# Substitutions in a minibinder directed at Armatimonas YhcR

The surface covered by the binder had two parts: a leucine-rich helix near the target's N-terminus, and a patch of strands and adjoining turns bearing tyrosines, asparagines and basic residues. The target was the Armatimonas DNA/RNA endonuclease YhcR with a UshA esterase domain, possibly represented here by a single domain.

Target sequence: MLKRSLSLVAALCALSFSLVHAQDDTKPAAREAAKPQASVASKTAKFGTVKLGDGSVKLGDGSVTKALKATDLAGAKKLIGKEAAFEGTVATVYTPKGNGLLILNFDKNYRNALTAVLRSKNYAEFPDMQTLKGKHVLVTGKFEDYKGSAELVLTKPDQIKLITE

Starting 86-residue minibinder: QGDDEYLIVYQIPPDGTVESVRVSLDNKEAMRVIYQFIKDVKDMKIVDPIITFVVDGDIYIFKFNSMDASQAFDIIMDELEEEENQ

The two are predicted to dock like this:
């Protein structure tokens, strides 16, 4: 019972043991089996397309820049707070359970590339993002700081386009 | 996917006796306890999907069951940090 012996594992064991039946919880079946309550993608919207060409991209502020590769984390870090663009092939489209978030990862190890994030309040503005897996895309917008790394928050569907050629 | 997302927490004191527990990411109280325990830890070694660090001479290992679980954990810790800083 002395302060130096309070183990993290012991505390977690106590919480896991006392919450076992809560994980089996008697939540109403209608909550899961009925219609989804989360926002859903637009059934009529389609992703725009773009030819990357020499990599030059016109941003929403009217400036022209080169799209970074999605793996150029160092270059993107320099652009935090600014409108910018990156391109890459979508490795995974991840929707963490229960938080209303959709993440585009551009590497199998999410830490090795930039990410684009879409919150559920905006899902209805976008086509089905799951169709982007394996697709080459251009992503534009303000690079935000996420724990010292850049990420891009999607709020409008024109921020992401399929690259042709 | 539909897979349960979890981590196994290992605690290894200097005598080498290993204790461990499996923790679901859905266990909100466990996530808060973990957050409070790690929020001030500065020197975490990350070899995805494993996090290793030392507190008071004990080695701690968080082993996630997938890269998705690791990513979900980062998001949960960020949300708890934002809650604390409000």
């Amino acid at each position: 019972m002395l302060k130096r012996s309070l183990s993290l594992v012991a505390a977690l064991c106590a919480l896991s043991f006392s919450l076992v039946h809560a994980q089996d919880d008697t939540k109403p079946a209608a909550r899961e089996a009925a219609k989804p309550q989360a926002s859903v993608a637009s059934k009529t919207a389609k992703f725009g397309t773009v030819k990357l060409g020499d990599g030059s991209v016109k941003l929403g502020d009217g400036s022209v820049t080169k799209a970074l590769k999605a793996t150029d984390l160092a270059g993107a870090k320099k652009l935090i707070g600014k409108e910018a663009a990156f391109e890459g092939t979508v490795a995974t489209v991840y929707t963490p359970k229960g938080n209303g978030l959709l993440i585009l990862n551009f590497d199998k190890n999410y830490r090795n590339a930039l990410t684009a994030v879409l919150r559920s309040k905006n899902y209805a503005e976008f086509p089905d993002m799951q169709t982007l897996k394996g697709k080459h895309v251009l992503v534009t917008g303000k690079f935000e700081d996420y724990k010292g790394s850049a990420e891009l928050v999607l709020t409008k569907p024109d921020q992401i386009k399929l690259i042709t050629e | 996917q539909g897979d349960d997302e979890y981590l196994i927490v290992y605690q290894i004191p200097p005598d080498g006796t290993v204790e461990s527990v499996r923790v679901s990411l859905d266990n909100k109280e466990a996530m808060r306890v973990i957050y409070q325990f790690i929020k001030d830890v500065k020197d975490m070694k990350i070899v995805d999907p494993i996090i290793t660090f030392v507190v008071d001479g004990d080695i701690y290992i968080f082993k996630f069951n997938s890269m998705d679980a690791s990513q979900a954990f980062d998001i949960i810790m960020d949300e708890l940090e934002e809650e604390e800083n409000q």

The binder's strands and first helix met the leucine-rich helix, while its second helix lay across the tyrosine patch. Each mutant was made from, and compared with, the best design so far, termed the parent. All structures and effects were computational predictions, untested by experiment. Residues belong to the binder unless assigned to the target.

## The basic edge of the tyrosine patch

With Val9→Thr, Phe62→Tyr and Asp74→Leu, predicted binding came out far weaker than for the parent. Strand residues Val9 and Phe62 had rested against target Leu8, while Asp74, in the second helix, had bonded to target Tyr110 and Arg111. The mutant could not be placed reliably. Added hydroxyls may have suited the leucine surface poorly, but no individual cause was isolated.

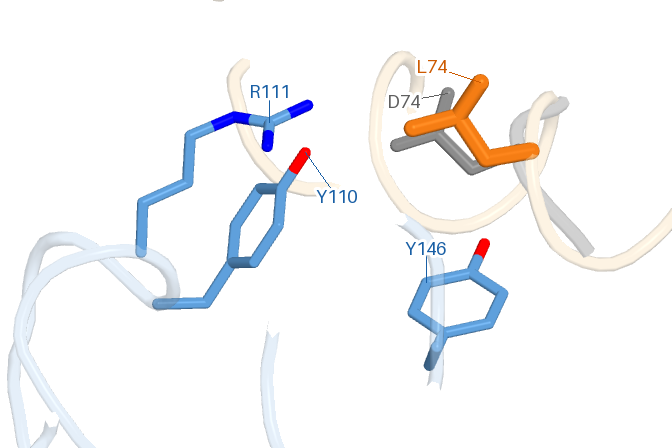
Asp74→Leu, with the old side chain gray, the new one orange, and target Tyr110, Arg111 and Tyr146 blue. These views use one predicted model apiece and draw its polar contacts as dashes; the discussion ignores those that don't recur across predictions.

The computed effect of Met67→Gln and Glu81→Asp, both in the second helix, was a large reduction in binding. Met67 had lain against target Asn109 and Tyr110, whereas Glu81 had only grazed target Lys147. No dependable complex emerged, and loss of methionine's nonpolar contact seemed the likelier explanation.

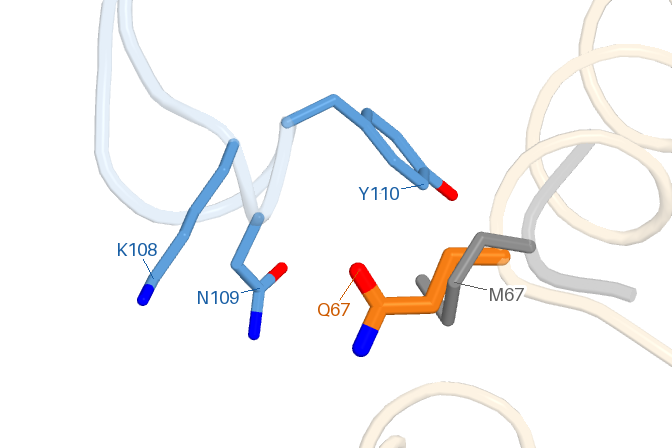
Met67→Gln beside target Lys108, Asn109 and Tyr110.

The mutant carrying Asp26→Lys, Asp48→Glu and Tyr60→Leu was predicted to be a much weaker binder than the parent. Loop residues Asp26 and Asp48 had formed salt bridges with target Lys97 and Arg111, respectively, and strand residue Tyr60 had contacted target Leu8. Charge reversal beside the target lysine plausibly caused repulsion, although the mutant's placement was too uncertain to tell.

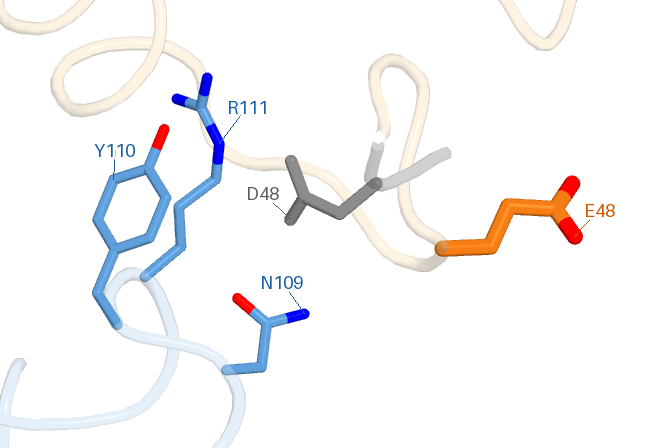
Asp48→Glu, superimposed on the parent's pose, with target Asn109, Tyr110 and Arg111.

## The second helix and flanking loops

With Ile59→Thr and Ala72→Gly, modelled binding came out far stronger, and this mutant became the parent. Strand position 59 made no persistent target contact in either form. In the second helix, Ala72 had pressed against target Tyr94, which glycine only brushed. Removing the methyl group may have let the helix settle more comfortably. However, packing against target Leu8, Leu101 and Ile103 was lost elsewhere, so the contacts did not readily explain the gain.

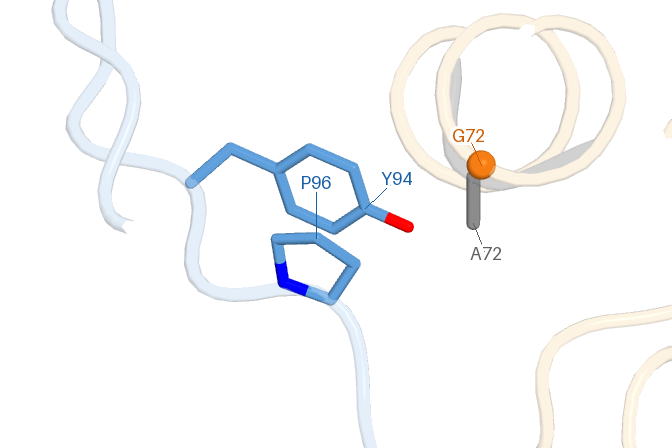
Ala72→Gly near target Tyr94 and Pro96.

The predicted effect of Ser20→Trp, Glu29→Met and Asp74→Val was about neutral, and the parent was retained. Strand position 20 remained peripheral, and Met29 preserved the first helix's contact with target Leu15. Val74 gave up the hydrogen bond to target Tyr110 and the salt bridge to target Arg111, suggesting that these were dispensable in this combination.

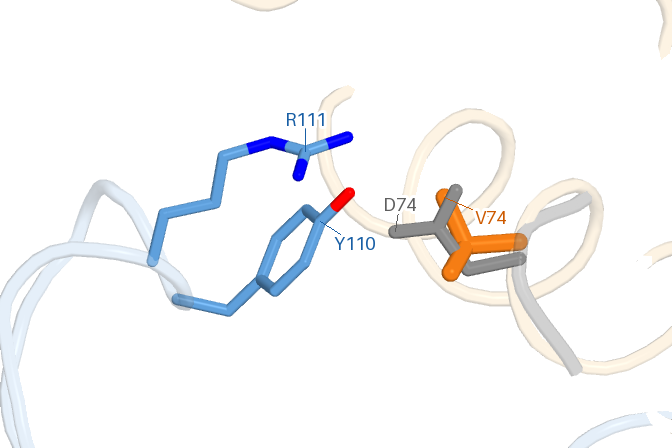
Asp74→Val opposite target Tyr110 and Arg111.

The Asn27→Glu and Asp68→Arg mutant was computed to be a far weaker binder. Loop residue Asn27 had touched target Leu19, and Asp68, in the second helix, had engaged target Tyr94 through packing and a backbone hydrogen bond. No reliable arrangement was found for the mutant. Either a charge beside leucine or a bulky cation on an already basic patch could have been responsible.

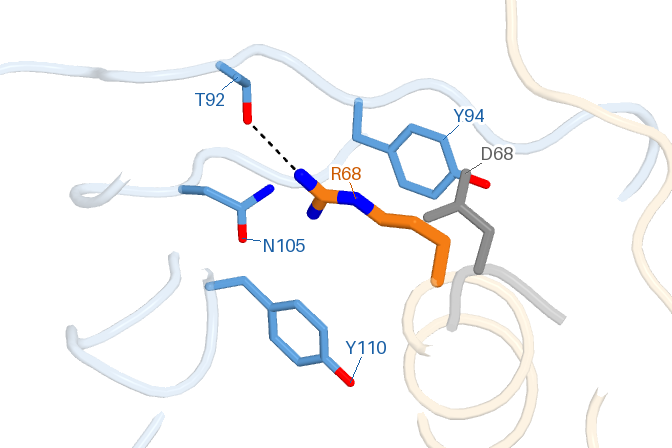
Asp68→Arg with target Thr92, Tyr94, Asn105 and Tyr110.

With Glu5→Ile, Gln11→Trp and Asn27→His, binding was predicted to be weaker than for the parent. Strand residue Trp11 kept contact with target Val9 and reached target Ser7, while His27 still met target Leu19. Ile5, in a loop, lost glutamate's packing and hydrogen bond with target Tyr94, which may have outweighed the nonpolar contacts gained elsewhere.

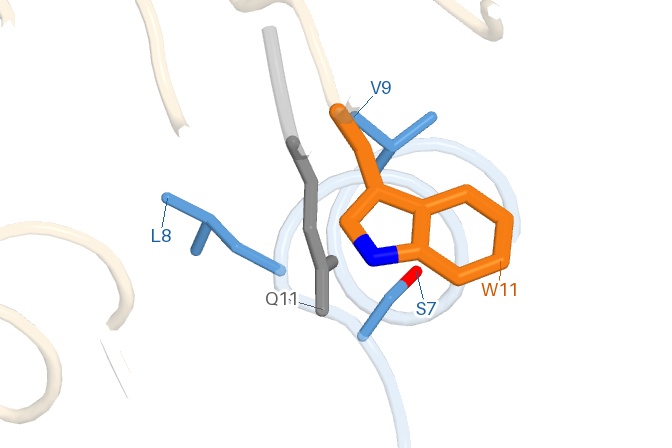
Gln11→Trp alongside target Ser7, Leu8 and Val9.

The modelled effect of Phe62→Val, Asp68→Asn and Glu79→Asp was roughly neutral, and none was carried forward. Position 62 lacked a stable target contact in both parent and mutant, and shortening Glu79 removed a hydrogen bond to target Asn99. Asn68 preserved the backbone hydrogen bond and packing with target Tyr94, suggesting that this position did not require a negative charge.

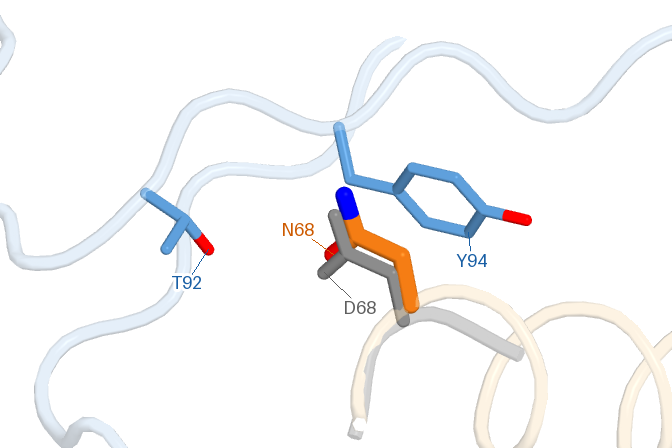
Asp68→Asn next to target Thr92 and Tyr94.

The Gln71→Asp and Asp78→Phe mutant was expected to bind far more weakly than the parent. In the second helix, Gln71 had contacted target Tyr94 and Tyr110 while hydrogen bonding to target Asn105, and Asp78 had bonded to target Tyr146. The mutant's position was unresolved. Aspartate lacks glutamine's reach and hydrogen bond donor, and phenylalanine has no polar group, so either substitution could have disrupted the patch.

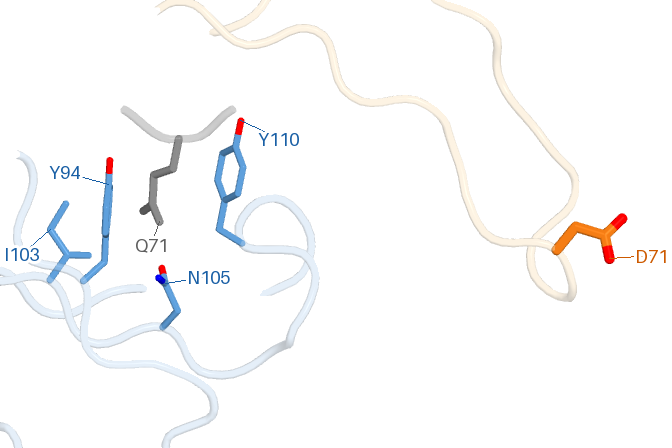
Gln71→Asp, overlaid on the parent's pose, among target Tyr94, Ile103, Asn105 and Tyr110.

## The leucine-rich helix and the tyrosine patch

With Ile34→Phe and Phe37→Ile, computed binding came out about equal to that of the parent, which was kept. These first-helix positions still met target Leu12 and Leu8, respectively. Nearby, hydrogen bonds were gained and some packing was lost. The leucines appeared to accept either aromatic or branched hydrophobic partners.

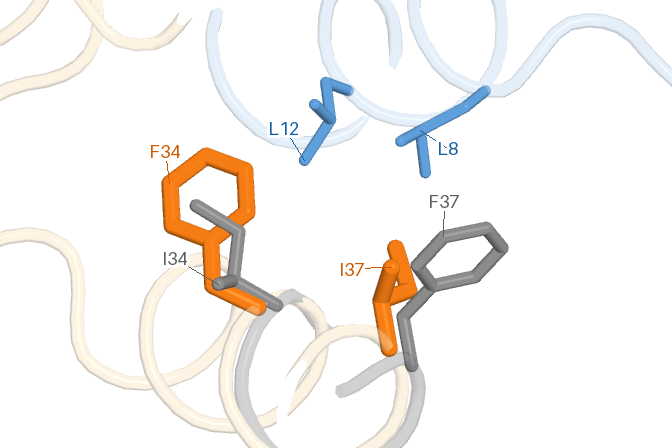
Phe37→Ile and Ile34→Phe with target Leu8 and Leu12.

The predicted effect of Gln11→Val, Met67→Gln and Ser70→Met was a reduction in binding. Val11 still met target Val9, but Gln67 only skimmed target Asn109 and Tyr110, where methionine had packed. Met70, in the second helix, kept the backbone hydrogen bond to target Tyr110 but lost the one made by serine's hydroxyl. A looser hold around that tyrosine was a plausible cause.

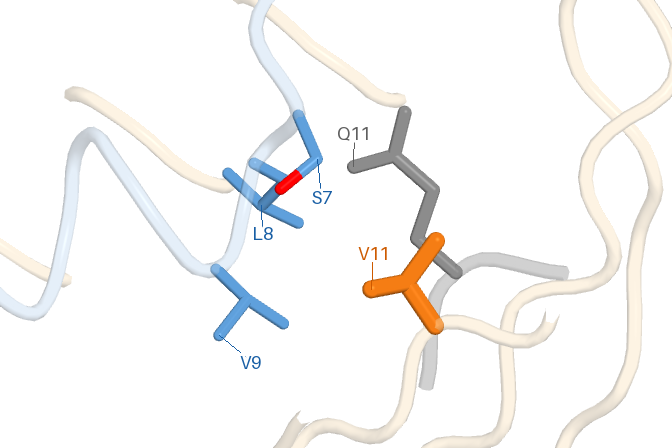
Gln11→Val near target Ser7, Leu8 and Val9.

The mutant combining Gln11→Trp, Gln71→Val and Gly72→Phe was modelled as a far weaker binder. It gave no trustworthy complex. Valine could not reproduce the hydrogen bond from Gln71 to target Asn105, and phenylalanine may have crowded target Tyr94 where glycine had left room. A contribution from Trp11, facing target Val9, was not excluded.

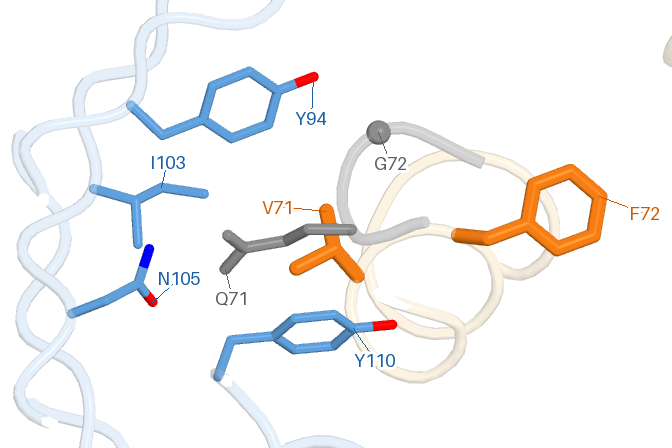
Gln71→Val and Gly72→Phe, placed on the parent's pose, with target Tyr94, Ile103, Asn105 and Tyr110.

## The binder's first and second strands

With Gln11→Arg and Glu19→Arg, predicted binding came out about the same, leaving the parent unchanged. Arg11 retained contact with target Val9 and added target Ser7, whereas Arg19 met that valine more lightly than glutamate had. This edge of the interface apparently tolerated long, positively charged side chains.

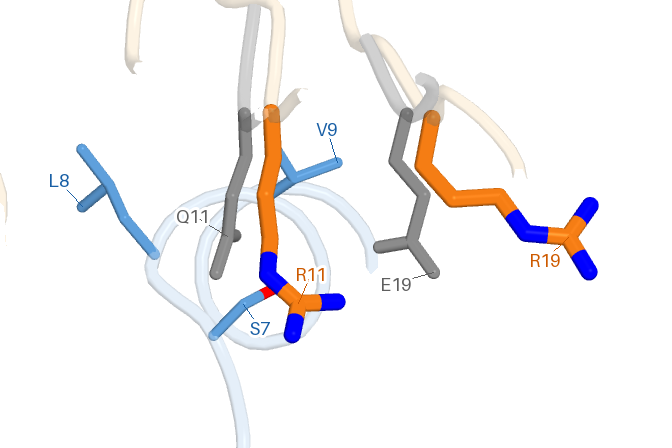
Gln11→Arg and Glu19→Arg beside target Ser7, Leu8 and Val9.

The computed effect of Pro13→Tyr, Arg22→Glu and Pro49→Asn was an improvement in binding, and all three entered the new parent. On the strands, Tyr13 just reached target Ser7 and position 22 remained in glancing contact with target Ser16. Loop position 49 had no lasting contact before or after.

Elsewhere, Asp48 exchanged its salt bridge with target Arg111 for a backbone hydrogen bond, Ser70 gained a hydrogen bond to that arginine, and Phe62 regained target Leu8. Because proline restricts the backbone, its replacement may have allowed these adjustments, but no substitution could be credited individually.

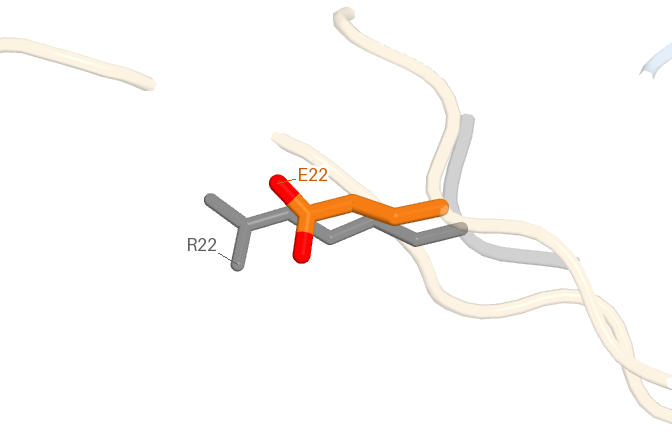
Arg22→Glu, with no target residue near enough to be drawn.

## The contact faces of the binder's helices

The Gln11→Leu, Asn27→Ile and Gln71→Ser mutant was predicted to be a far weaker binder than the new parent. Leu11 lost hydrogen bonds to target Ser7 and the backbone of target Val9, and Ile27 scarcely met target Leu19. Ser71 still contacted target Tyr94 and Tyr110 but no longer reached target Ile103 or Asn105. Tyrosine contact alone therefore seemed insufficient there, although the other losses may have contributed.

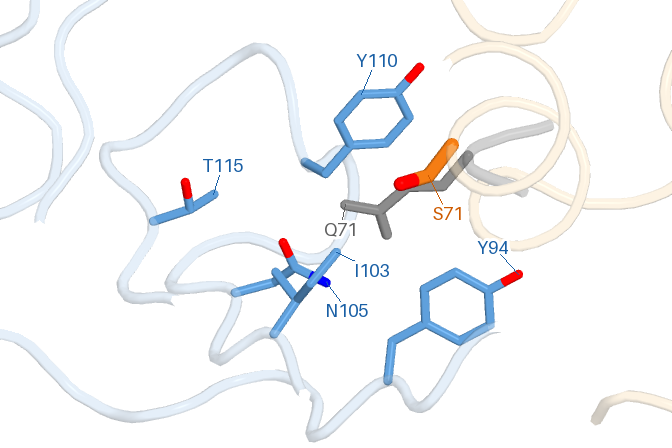
Gln71→Ser among target Tyr94, Ile103, Asn105 and Tyr110.

With Asp68→Asn, Gln71→Arg and Gly72→Ala, modelled binding came out far weaker. Positions 68 and 72 met target Tyr94 much as before. Arg71 retained glutamine's packing but lost the hydrogen bond to target Asn105, while Ser70 and Asp74 loosened their hold on target Tyr110. Since Asn68 had been tolerated earlier, the arginine and the restored methyl group at position 72 were the likelier causes.

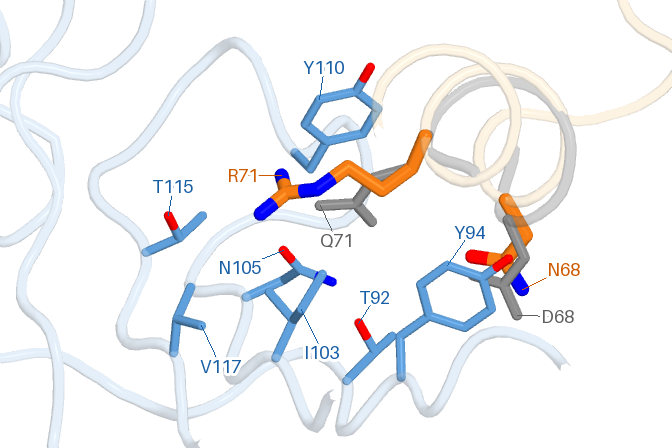
Gln71→Arg and Asp68→Asn with target residues including Tyr94, Ile103, Asn105 and Tyr110.

The predicted effect of Val33→Gln and Lys63→Glu was essentially neutral, and neither was adopted. In the first helix, Gln33 kept contact with target Leu15 but lost target Leu12, perhaps at little cost because other side chains covered that leucine. Strand position 63 made no sustained target contact with either charge.

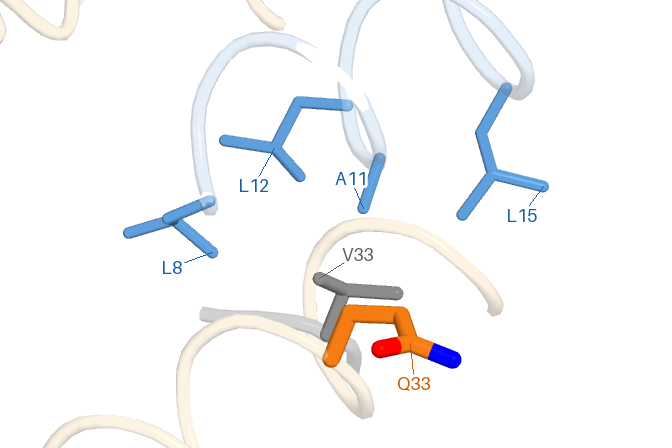
Val33→Gln facing target Leu8, Ala11, Leu12 and Leu15.

## The interface as a whole

The best design carried Pro13→Tyr, Arg22→Glu, Pro49→Asn, Ile59→Thr and Ala72→Gly. Its interface was modelled with confidence, and its predicted binding was far stronger than that of the starting design.

Final sequence: QGDDEYLIVYQIYPDGTVESVEVSLDNKEAMRVIYQFIKDVKDMKIVDNIITFVVDGDTYIFKFNSMDASQGFDIIMDELEEEENQ

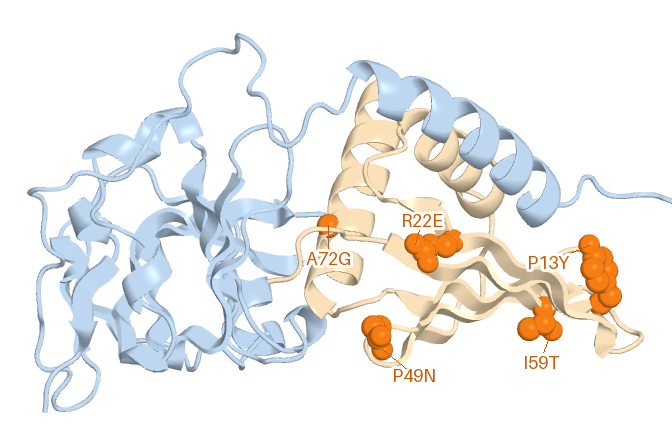
The final complex, with the target pale blue, the binder pale orange and side chains differing from the start as orange spheres.

On the tyrosine patch, the predictions favored glutamine at binder position 71, where it packed against target Tyr94, Ile103 and Tyr110 and hydrogen bonded to target Asn105. Every mutant replacing it fared far worse, although each carried other substitutions. Around it they favored nonpolar Met67, a compact aspartate or asparagine at 68, the hydroxyl of Ser70 and glycine at 72. Acidic Glu5, Asp26 and Asp78 supplied partners for target Tyr94, Lys97 and Tyr146, respectively.

Against the leucine-rich helix, the predictions favored a hydrophobic face including Val9, Val21, Val23, Ile34, Phe37 and Tyr60, with some freedom of shape at 34 and 37. At its margins they favored Asn27 and a long polar residue at 11.

Features to avoid, all inferred from combined substitutions, were bulk at 72, glutamine at 67, positive charge at 26 or 68, and any replacement of Gln71. The predicted gains came from substitutions that left the main contact residues intact and themselves made little or no contact with the target.